# Fitting an antibody to a bacterial GIY-YIG domain

This site on a bacterial GIY-YIG domain-containing protein poses a mixed chemical problem. Arginines and lysines lie beside small hydrophobic patches, so an antibody must satisfy charges while covering nonpolar surface. The structures and binding effects described here may be plausible, but all are computed, not measured.

Target: MPAWFYVLRLRSRKLYLGSTRSKLQRYADHFSGRGCKTTRADPPIAVVYEEEFQTYKEAFRRERQVKRWTRAKKETLICGAFGELKRLARRRKKC

Starting antibody Fv: VH: QVQLQQSGAELMKPGASVKISCKATGYTYPNDFVAWVKQRPGHGLEWIGEIYPSKGITNYNEKFKGKATFTADTSSNTAYMQLSSLTSEDSAVYYCARTNGYSTVLFYWGQGTTLTVSS VL: DIQMTQTTSSLSASLGDRVTISCRASQDIEGILNWYQQKPDGTVKLLIYYTNVLQSGVPSRFSGSGSGTDYSLTISNLEQEDIATYFCQQDDDLPTTFGGGTKLEIK

The predicted pose of the binder on its target:
């Protein structure tokens, strides 16, 4: 069963990091105000990063790893992944 | 490449309202936002706030709440800032700036709009 | 609010010089520090983001460094086109704030 590490952009511009086995339901919870205390108090505006794993344990390990990074490094990961996703669209500006 | 074109200079009387536009051409992203920045002569840059056009979400600098109002027309890729109850303190150059997708970095800047408020 | 201080408001230098512009934050901003150039005609462009990432199309003579509360922009081999005012910006916490600017002039 796949699992995901994900990052949300919050209304304050801060980042929220999470992991889940149920990506669609978890996002629906966050965006509807039914997620957790953090995303209820500071609502998400977008999913800005996803990484798929074979197991939840792997996704959670990734979450813990990235949580220890500086904010600048987390933002660089998001900016680099955005550029990778946009390579398929040709002529898009890369971060 | 995104380019931002702002509406032209404005000369206004105290008490009036003005609406400044910021039109984007080229590629834009569904999760980008438009920031508005004020610069008075001899002063630095001051963030007024931002709008996320695709979602209609706004953030205002507390200093400008009640002064500035943001709207956007996604069909024309144009963002707007309205300034109300103008005073001489509102005389400044106003910039719009946009991000590059999921980043919050202001990659693209408009040319600036000069507002003069005089009695 | 996080205050951003550029203590040098004006700087004169010669062509070919190396100049360094300093920026200090009132608290740790975790490297979320950007630099902008404003030309005399009012045109603003991004130079560097996240402390040291050079924006596409910006000459390699521009570089950024710093951490915590202390950051700097360095211009090596100063050229005539570098006459401008340089602003730092923290984007770690809202409201995002700018330094007062450093105006660079050629002697």
């Amino acid at each position: 069963m796949p699992a995901w590490f994900y990052v949300l952009r919050l209304r304050s511009r801060k980042l929220y990091l999470g992991s889940t086995r149920s990506k669609l339901q978890r996002y629906a919870d966050h965006f509807s105000g039914r997620g957790c205390k953090t995303t209820r108090a500071d609502p998400p505006i977008a999913v800005v990063y996803e990484e798929e794993f074979q197991t939840y344990k792997e996704a959670f390990r990734r979450e813990r790893q990235v949580k220890r990074w500086t904010r600048a490094k987390k933002e660089t990961l998001i900016c680099g992944a955005f550029g990778e996703l946009k390579r398929l669209a040709r002529r898009r500006k890369k971060c | 490449q995104v380019q931002l074109q702002q509406s032209g200079a404005e000369l206004m009387k105290p008490g009036a309202s003005v609406k400044i536009s910021c039109k984007a051409t080229g590629y834009t992203y569904p999760n980008d936002f438009v920031a508005w920045v004020k610069q008075r002569p001899g002063h630095g840059l001051e963030w007024i706030g931002e709008i996320y056009p695709s979602k209609g979400i706004t953030n205002y600098n507390e200093k400008f709440k009640g002064k500035a109002t943001f709207t956007a027309d996604t069909s024309s890729n144009t963002a707007y800032m309205q300034l109300s109850s103008l005073t001489s303190e509102d005389s400044a150059v106003y910039y719009c700036a946009r991000t590059n997708g999921y980043s919050t970095v202001l990659f693209y800047w408009g040319q600036g709009t000069t507002l003069t408020v005089s009695s | 609010d996080i205050q951003m201080t550029q203590t040098t408001s004006s700087l004169s230098a010669s062509l070919g010089d190396r100049v360094t512009i300093s920026c200090r934050a009132s608290q740790d901003i975790e490297g979320i520090l950007n630099w902008y150039q404003q030309k005399p005609d009012g045109t603003v462009k991004l130079l560097i983001y996240y402390t040291n990432v050079l924006q596409s199309g910006v000459p390699s003579r521009f570089s950024g460094s710093g951490s915590g509360t202390d950051y700097s922009l360095t211009i090596s081999n100063l050229e005539q086109e570098d006459i401008a005012t340089y602003f730092c910006q923290q984007d770690d916490d809202l409201p995002t704030t700018f330094g007062g600017g450093t105006k660079l002039e050629i002697k």

Antibody residues carry H: or L: for the heavy or light chain and are numbered sequentially along each. Target residues have no prefix.

Initially, H:Glu50 and L:Asp91 form salt bridges with Arg13, L:Asp92 with Arg71, and L:Asp93 with Lys14, while CDR-H2 covers Ile45. Each mutant is compared with the baseline, the best design so far.

## H:F33Y

The calculation is indifferent to H:F33Y, so the baseline stays. This CDR-H1 ring already rests against Arg13, and the added hydroxyl hydrogen-bonds to it, perhaps merely replacing a bond to water.

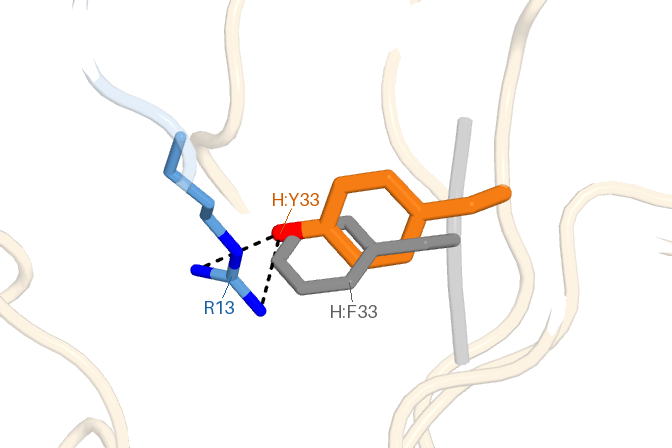
H:F33Y beside Arg13, with the old side chain gray, the new one orange and target residues blue. Here and below, any dashes link polar atoms that lie close in one sampled model; a bond that most other predictions lack is treated as absent in the text.

## H:N100I, H:T104R and L:D91W

Together, H:N100I, H:T104R and L:D91W are strongly disfavored and discarded. No reliable pose emerges. Previously H:Asn100 only grazed the target, H:Thr104 lay against Arg9 and Arg13, and L:Asp91 paired with Arg13. Adding positive charge and bulk while removing an acid plausibly creates repulsion and crowding.

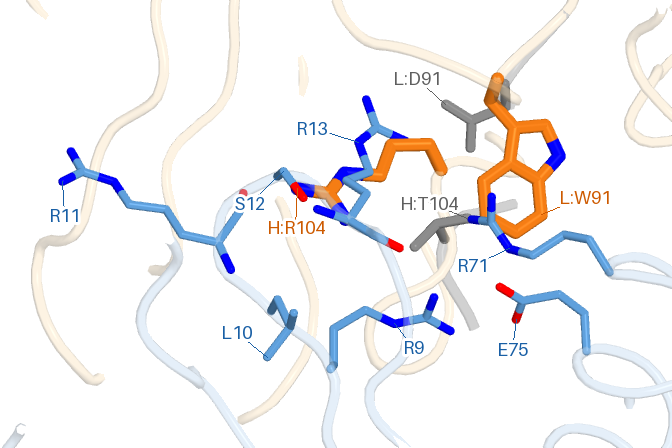
L:D91W and H:T104R laid onto the earlier pose, near Arg9, Arg13, Arg71 and Glu75.

## H:I57V, H:Y102R and L:Y50H

Combining H:I57V, H:Y102R and L:Y50H is neither favored nor disfavored, and none is kept. H:Val57 still touches Ile45, although H:Lys55 lets go. In CDR-H3, H:Arg102 preserves the backbone bond to Arg9, trading packing against Val48 and Phe82 for Ile78 and a bond to Val48's backbone. L:His50 retains Glu75 and bonds to Thr76. The exchanges may simply cancel.

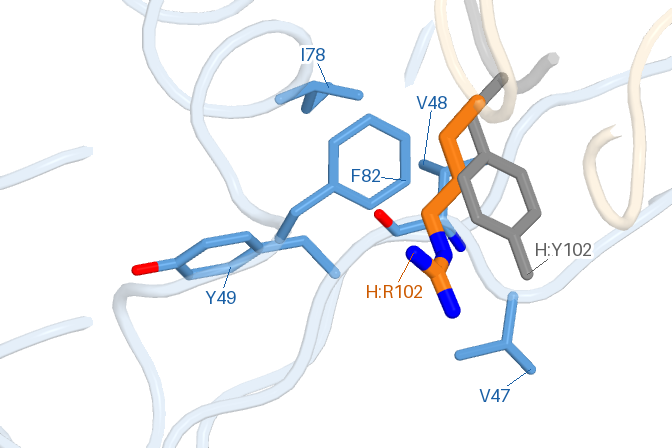
H:Y102R with Val48, Ile78 and Phe82.

## L:E30S

L:E30S comes out level with the baseline and is not retained. Serine keeps this CDR-L1 position's packing against Arg71 and its main-chain bond with Ala72, suggesting that the charge contributes little.

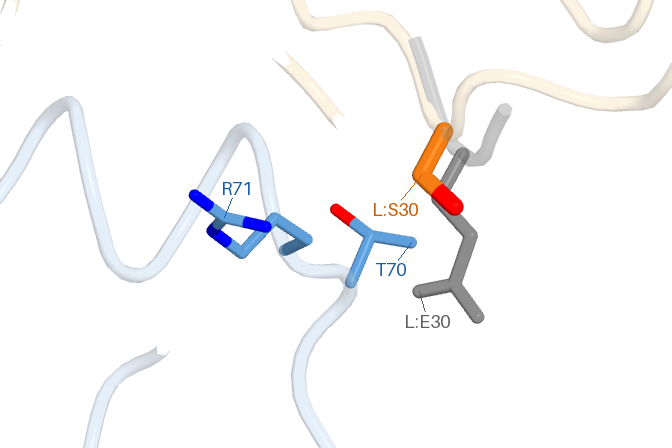
L:E30S beside Thr70 and Arg71.

## L:L94E

The calculation shows no preference for L:L94E, so leucine remains. Glutamate still lies against Ser12 and Arg13 and adds a main-chain bond with Ser12, but forms no salt bridge. Meanwhile, H:Phe33 and H:Thr104 lose their contact with Arg13.

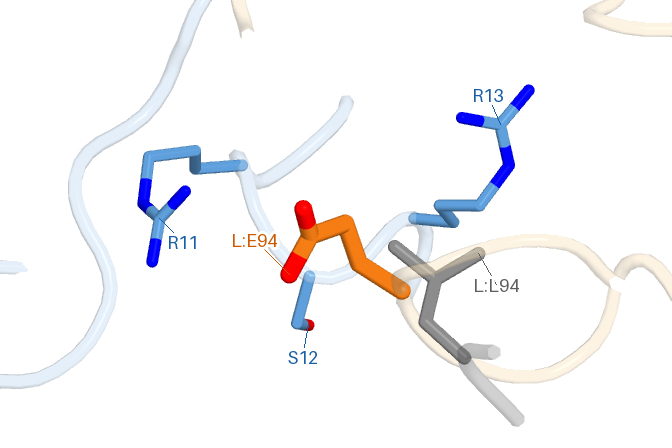
L:L94E with Arg11, Ser12 and Arg13.

## L:E30D

Shortening the acid with L:E30D is also neutral, and the baseline stands. Packing against Arg71 persists, while a bond to its backbone replaces the one with Ala72, apparently an even trade.

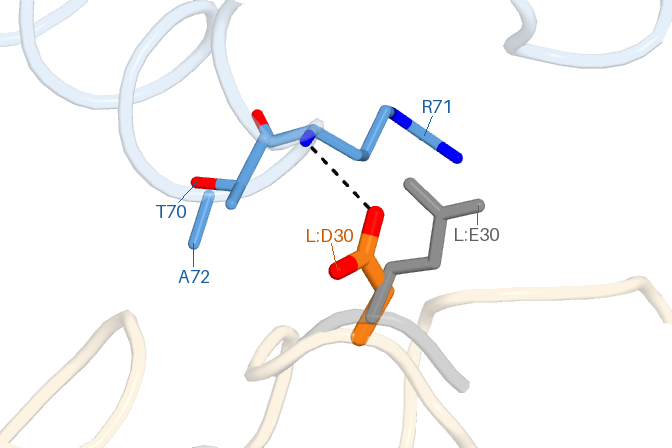
L:E30D with Thr70, Arg71 and Ala72.

## H:I57A

H:I57A makes little difference to the calculation and is set aside. Alanine no longer reaches Ile45, and neighboring H:Lys55 stops packing there too. These CDR-H2 contacts seem dispensable.

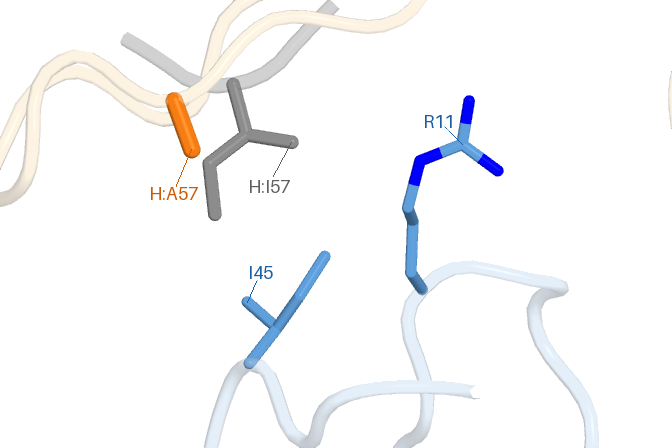
H:I57A near Arg11 and Ile45.

## L:I32V

L:I32V is favored by the calculation and becomes the baseline. Both side chains sit in CDR-L1 against the helical residues Arg71 and Ala72. The smaller valine may fit more comfortably, but the unchanged contacts do not explain the gain.

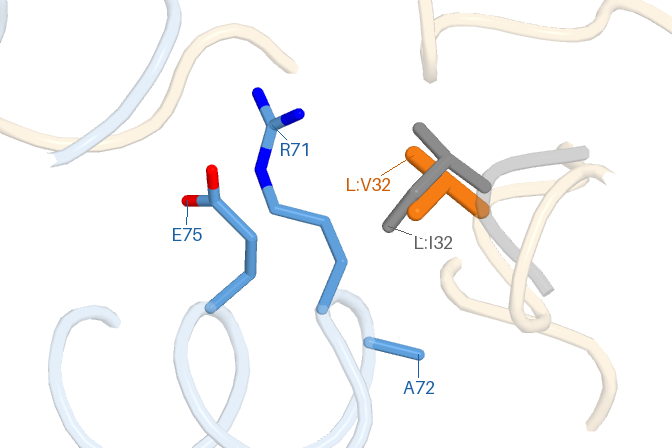
L:I32V with Arg71, Ala72 and Glu75.

## L:V53R

With L:V53R the prediction hardly moves, so the baseline is unchanged. Valine had no lasting target contact, whereas arginine reaches from CDR-L2 to Thr76. That touch alone appears to offer little.

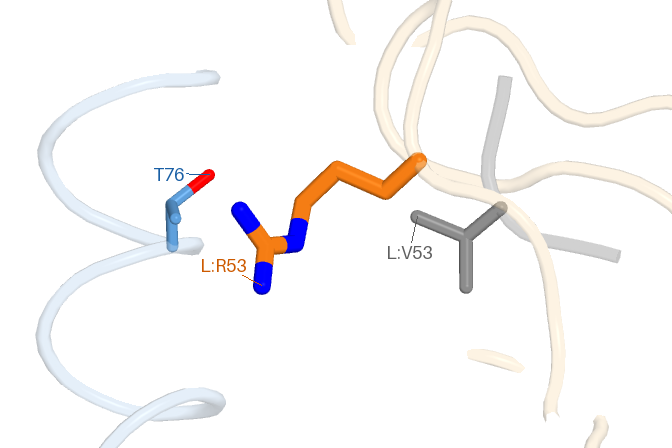
L:V53R beside Thr76.

## H:N100I and L:D91G

Pairing H:N100I with L:D91G is neutral, and neither is carried forward. H:Ile100 settles against Phe82, which asparagine only brushed, while glycine gives up the Arg13 salt bridge. The pose shifts, and H:Tyr102 gains contacts with Arg9, Arg13 and Ile45. The bridge can therefore be lost here, possibly because the rearrangement compensates.

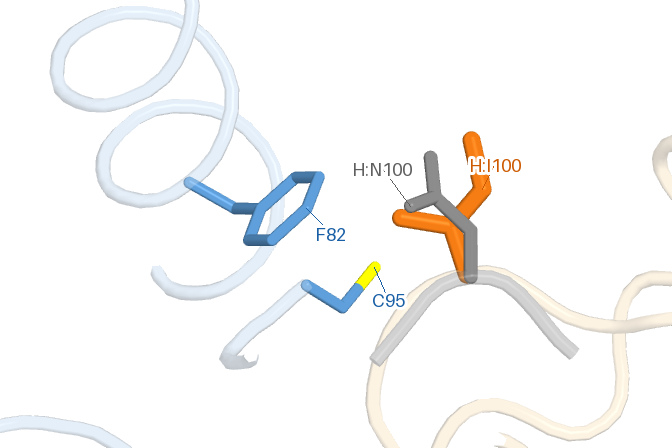
H:N100I with Phe82 and Cys95.

## H:S103R, L:D91L and L:L94W

The calculation strongly disfavors H:S103R with L:D91L and L:L94W, and the mutant is dropped. It cannot be placed with confidence. H:Ser103 had skimmed Arg9 and Cys79, and both CDR-L3 residues had engaged Arg13. Again, an added arginine accompanies a bulky replacement for L:Asp91, suggesting repulsion or crowding without isolating a culprit.

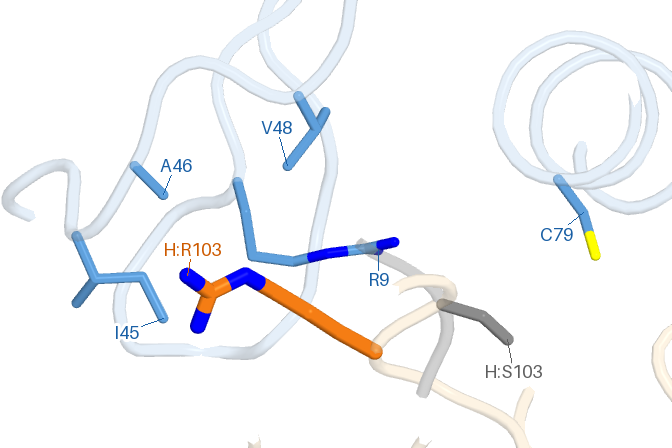
H:S103R laid onto the earlier pose, near Arg9, Ile45, Val48 and Cys79.

## H:T104I and L:V53R

H:T104I with L:V53R is favored, and both enter the baseline. Where threonine touched Arg9 and Arg13, H:Ile104 lies against Arg13 and Glu75, plausibly using their aliphatic stems. L:Arg53 now hydrogen-bonds to Thr76, while H:Phe107 and L:Tyr49 pick up Cys95. Because L:V53R alone was neutral, the gain points to isoleucine, by itself or in cooperation with L:Arg53.

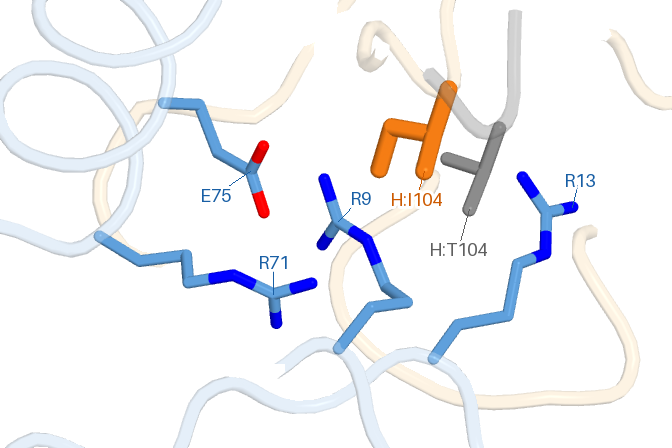
H:T104I among Arg9, Arg13, Arg71 and Glu75.

## H:Y27A, H:F33Y and H:N100Q

The combination of H:Y27A, H:F33Y and H:N100Q is favored by the calculation, and all are kept. The longer H:Gln100 turns a glancing contact with Phe82 into packing, though H:Tyr29 leaves that ring. H:Tyr33 only brushes Ile45, where phenylalanine had packed, and H:Tyr52 takes over. Heavy-chain position 27 has no steady target contact either way. H:F33Y was neutral earlier, but credit cannot be assigned within this group.

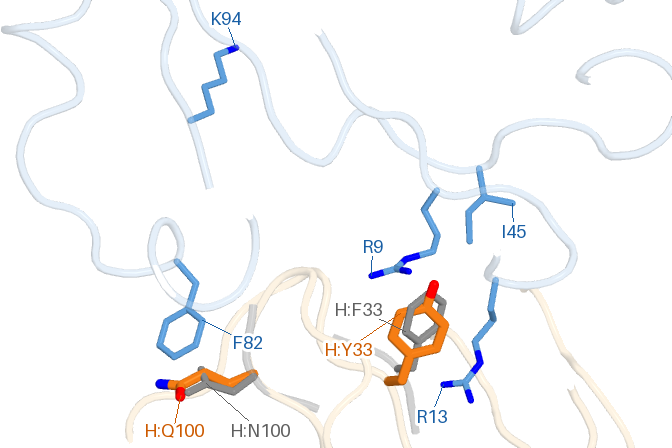
H:F33Y and H:N100Q with Arg9, Arg13, Ile45, Phe82 and Lys94.

## H:I57G, H:I104Q and L:D92T

The mutant carrying H:I57G, H:I104Q and L:D92T is disfavored by a wide margin and rejected. Glycine abandons Arg11 and Ile45, and glutamine exchanges Glu75 for Arg9. L:Thr92 keeps a backbone bond to Arg71 but loses the salt bridge and the bond to Lys14. Since H:I57A was tolerated, the other mutations are likelier causes, though glycine could also loosen CDR-H2.

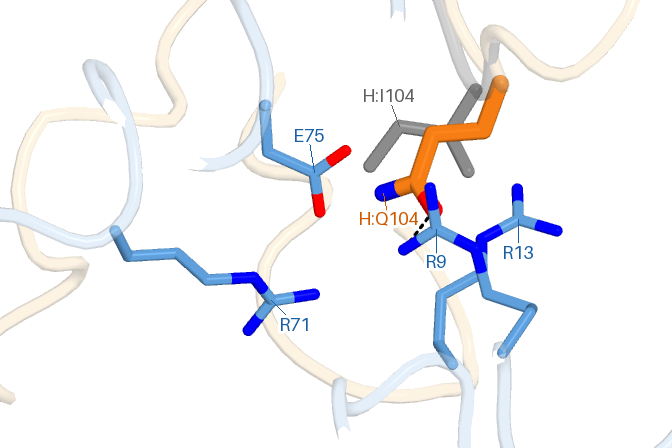
H:I104Q among Arg9, Arg13, Arg71 and Glu75.

## H:Y52F and H:I104T

H:Y52F plus H:I104T is disfavored, leaving the baseline in place. H:Phe52 still covers Ile45, whereas H:Thr104 keeps Arg13 but loses Glu75. L:Asp92 also loses its backbone bond to Lys14. This fits a preference for H:Ile104, although the missing tyrosine hydroxyl may contribute.

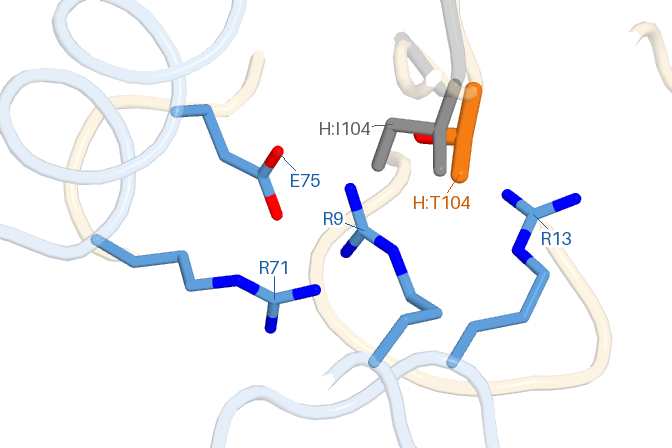
H:I104T among Arg9, Arg13, Arg71 and Glu75.

## L:Y49F

L:Y49F is neither favored nor disfavored and is not adopted. This framework tyrosine only grazed Cys79, and phenylalanine makes no consistent contact, so there was probably little to lose.

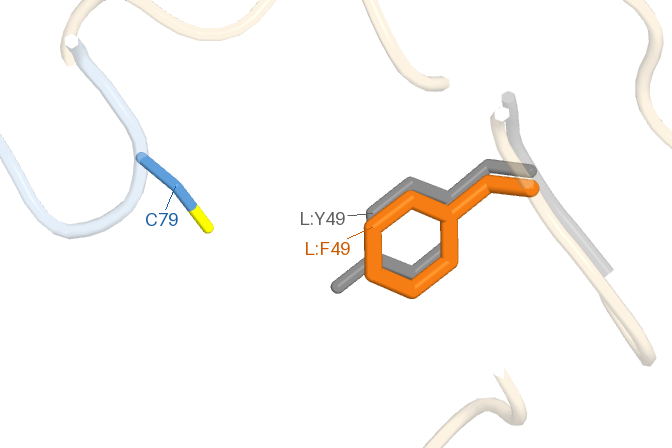
L:Y49F near Cys79.

## The design with H:Y27A, H:F33Y, H:N100Q, H:T104I, L:I32V and L:V53R

The best design carries these six mutations. It is strongly favored over the start, and its interface is confidently predicted.

Final Fv: VH: QVQLQQSGAELMKPGASVKISCKATGATYPNDYVAWVKQRPGHGLEWIGEIYPSKGITNYNEKFKGKATFTADTSSNTAYMQLSSLTSEDSAVYYCARTQGYSIVLFYWGQGTTLTVSS VL: DIQMTQTTSSLSASLGDRVTISCRASQDIEGVLNWYQQKPDGTVKLLIYYTNRLQSGVPSRFSGSGSGTDYSLTISNLEQEDIATYFCQQDDDLPTTFGGGTKLEIK

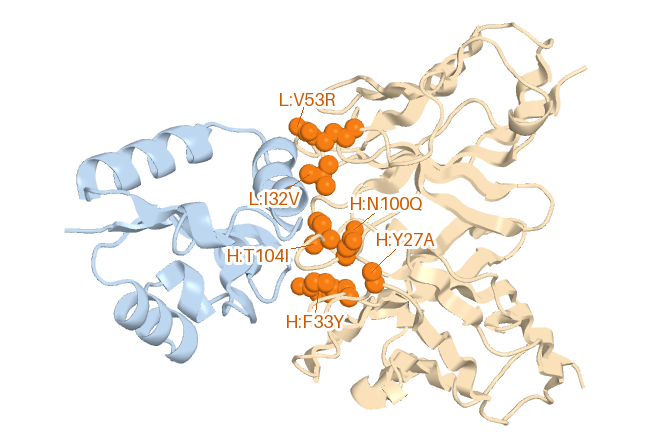
The final complex, with the target pale blue, the antibody pale orange and side chains that differ from the start as orange spheres.

## What this target wants

The predictions favor acids facing the basic patch: H:Glu50 and L:Asp91 at Arg13, L:Asp92 at Arg71, and L:Asp93 at Lys14. The case for keeping L:Asp92 comes from a combined mutant, L:Asp91 can yield to glycine in one setting, and the other two are untested.

Around those charges, they favor closely fitted packing: a small branched L:Val32 against Arg71 and Ala72, and a hydrophobic H:Ile104 against Arg13 and Glu75. The favored design also places H:Gln100 on Phe82, aromatic H:Tyr52 on Ile45 and L:Arg53 on Thr76, though their separate contributions are uncertain. H:Tyr102 and L:Glu30 supply backbone bonds and tolerate the replacements tried.

The predictions argue against pairing an extra CDR-H3 arginine near Arg9 and Arg13 with bulky hydrophobes in place of L:Asp91, and against combinations that replace H:Ile104 with a polar residue. An added hydrogen bond or peripheral contact does not by itself ensure better predicted binding.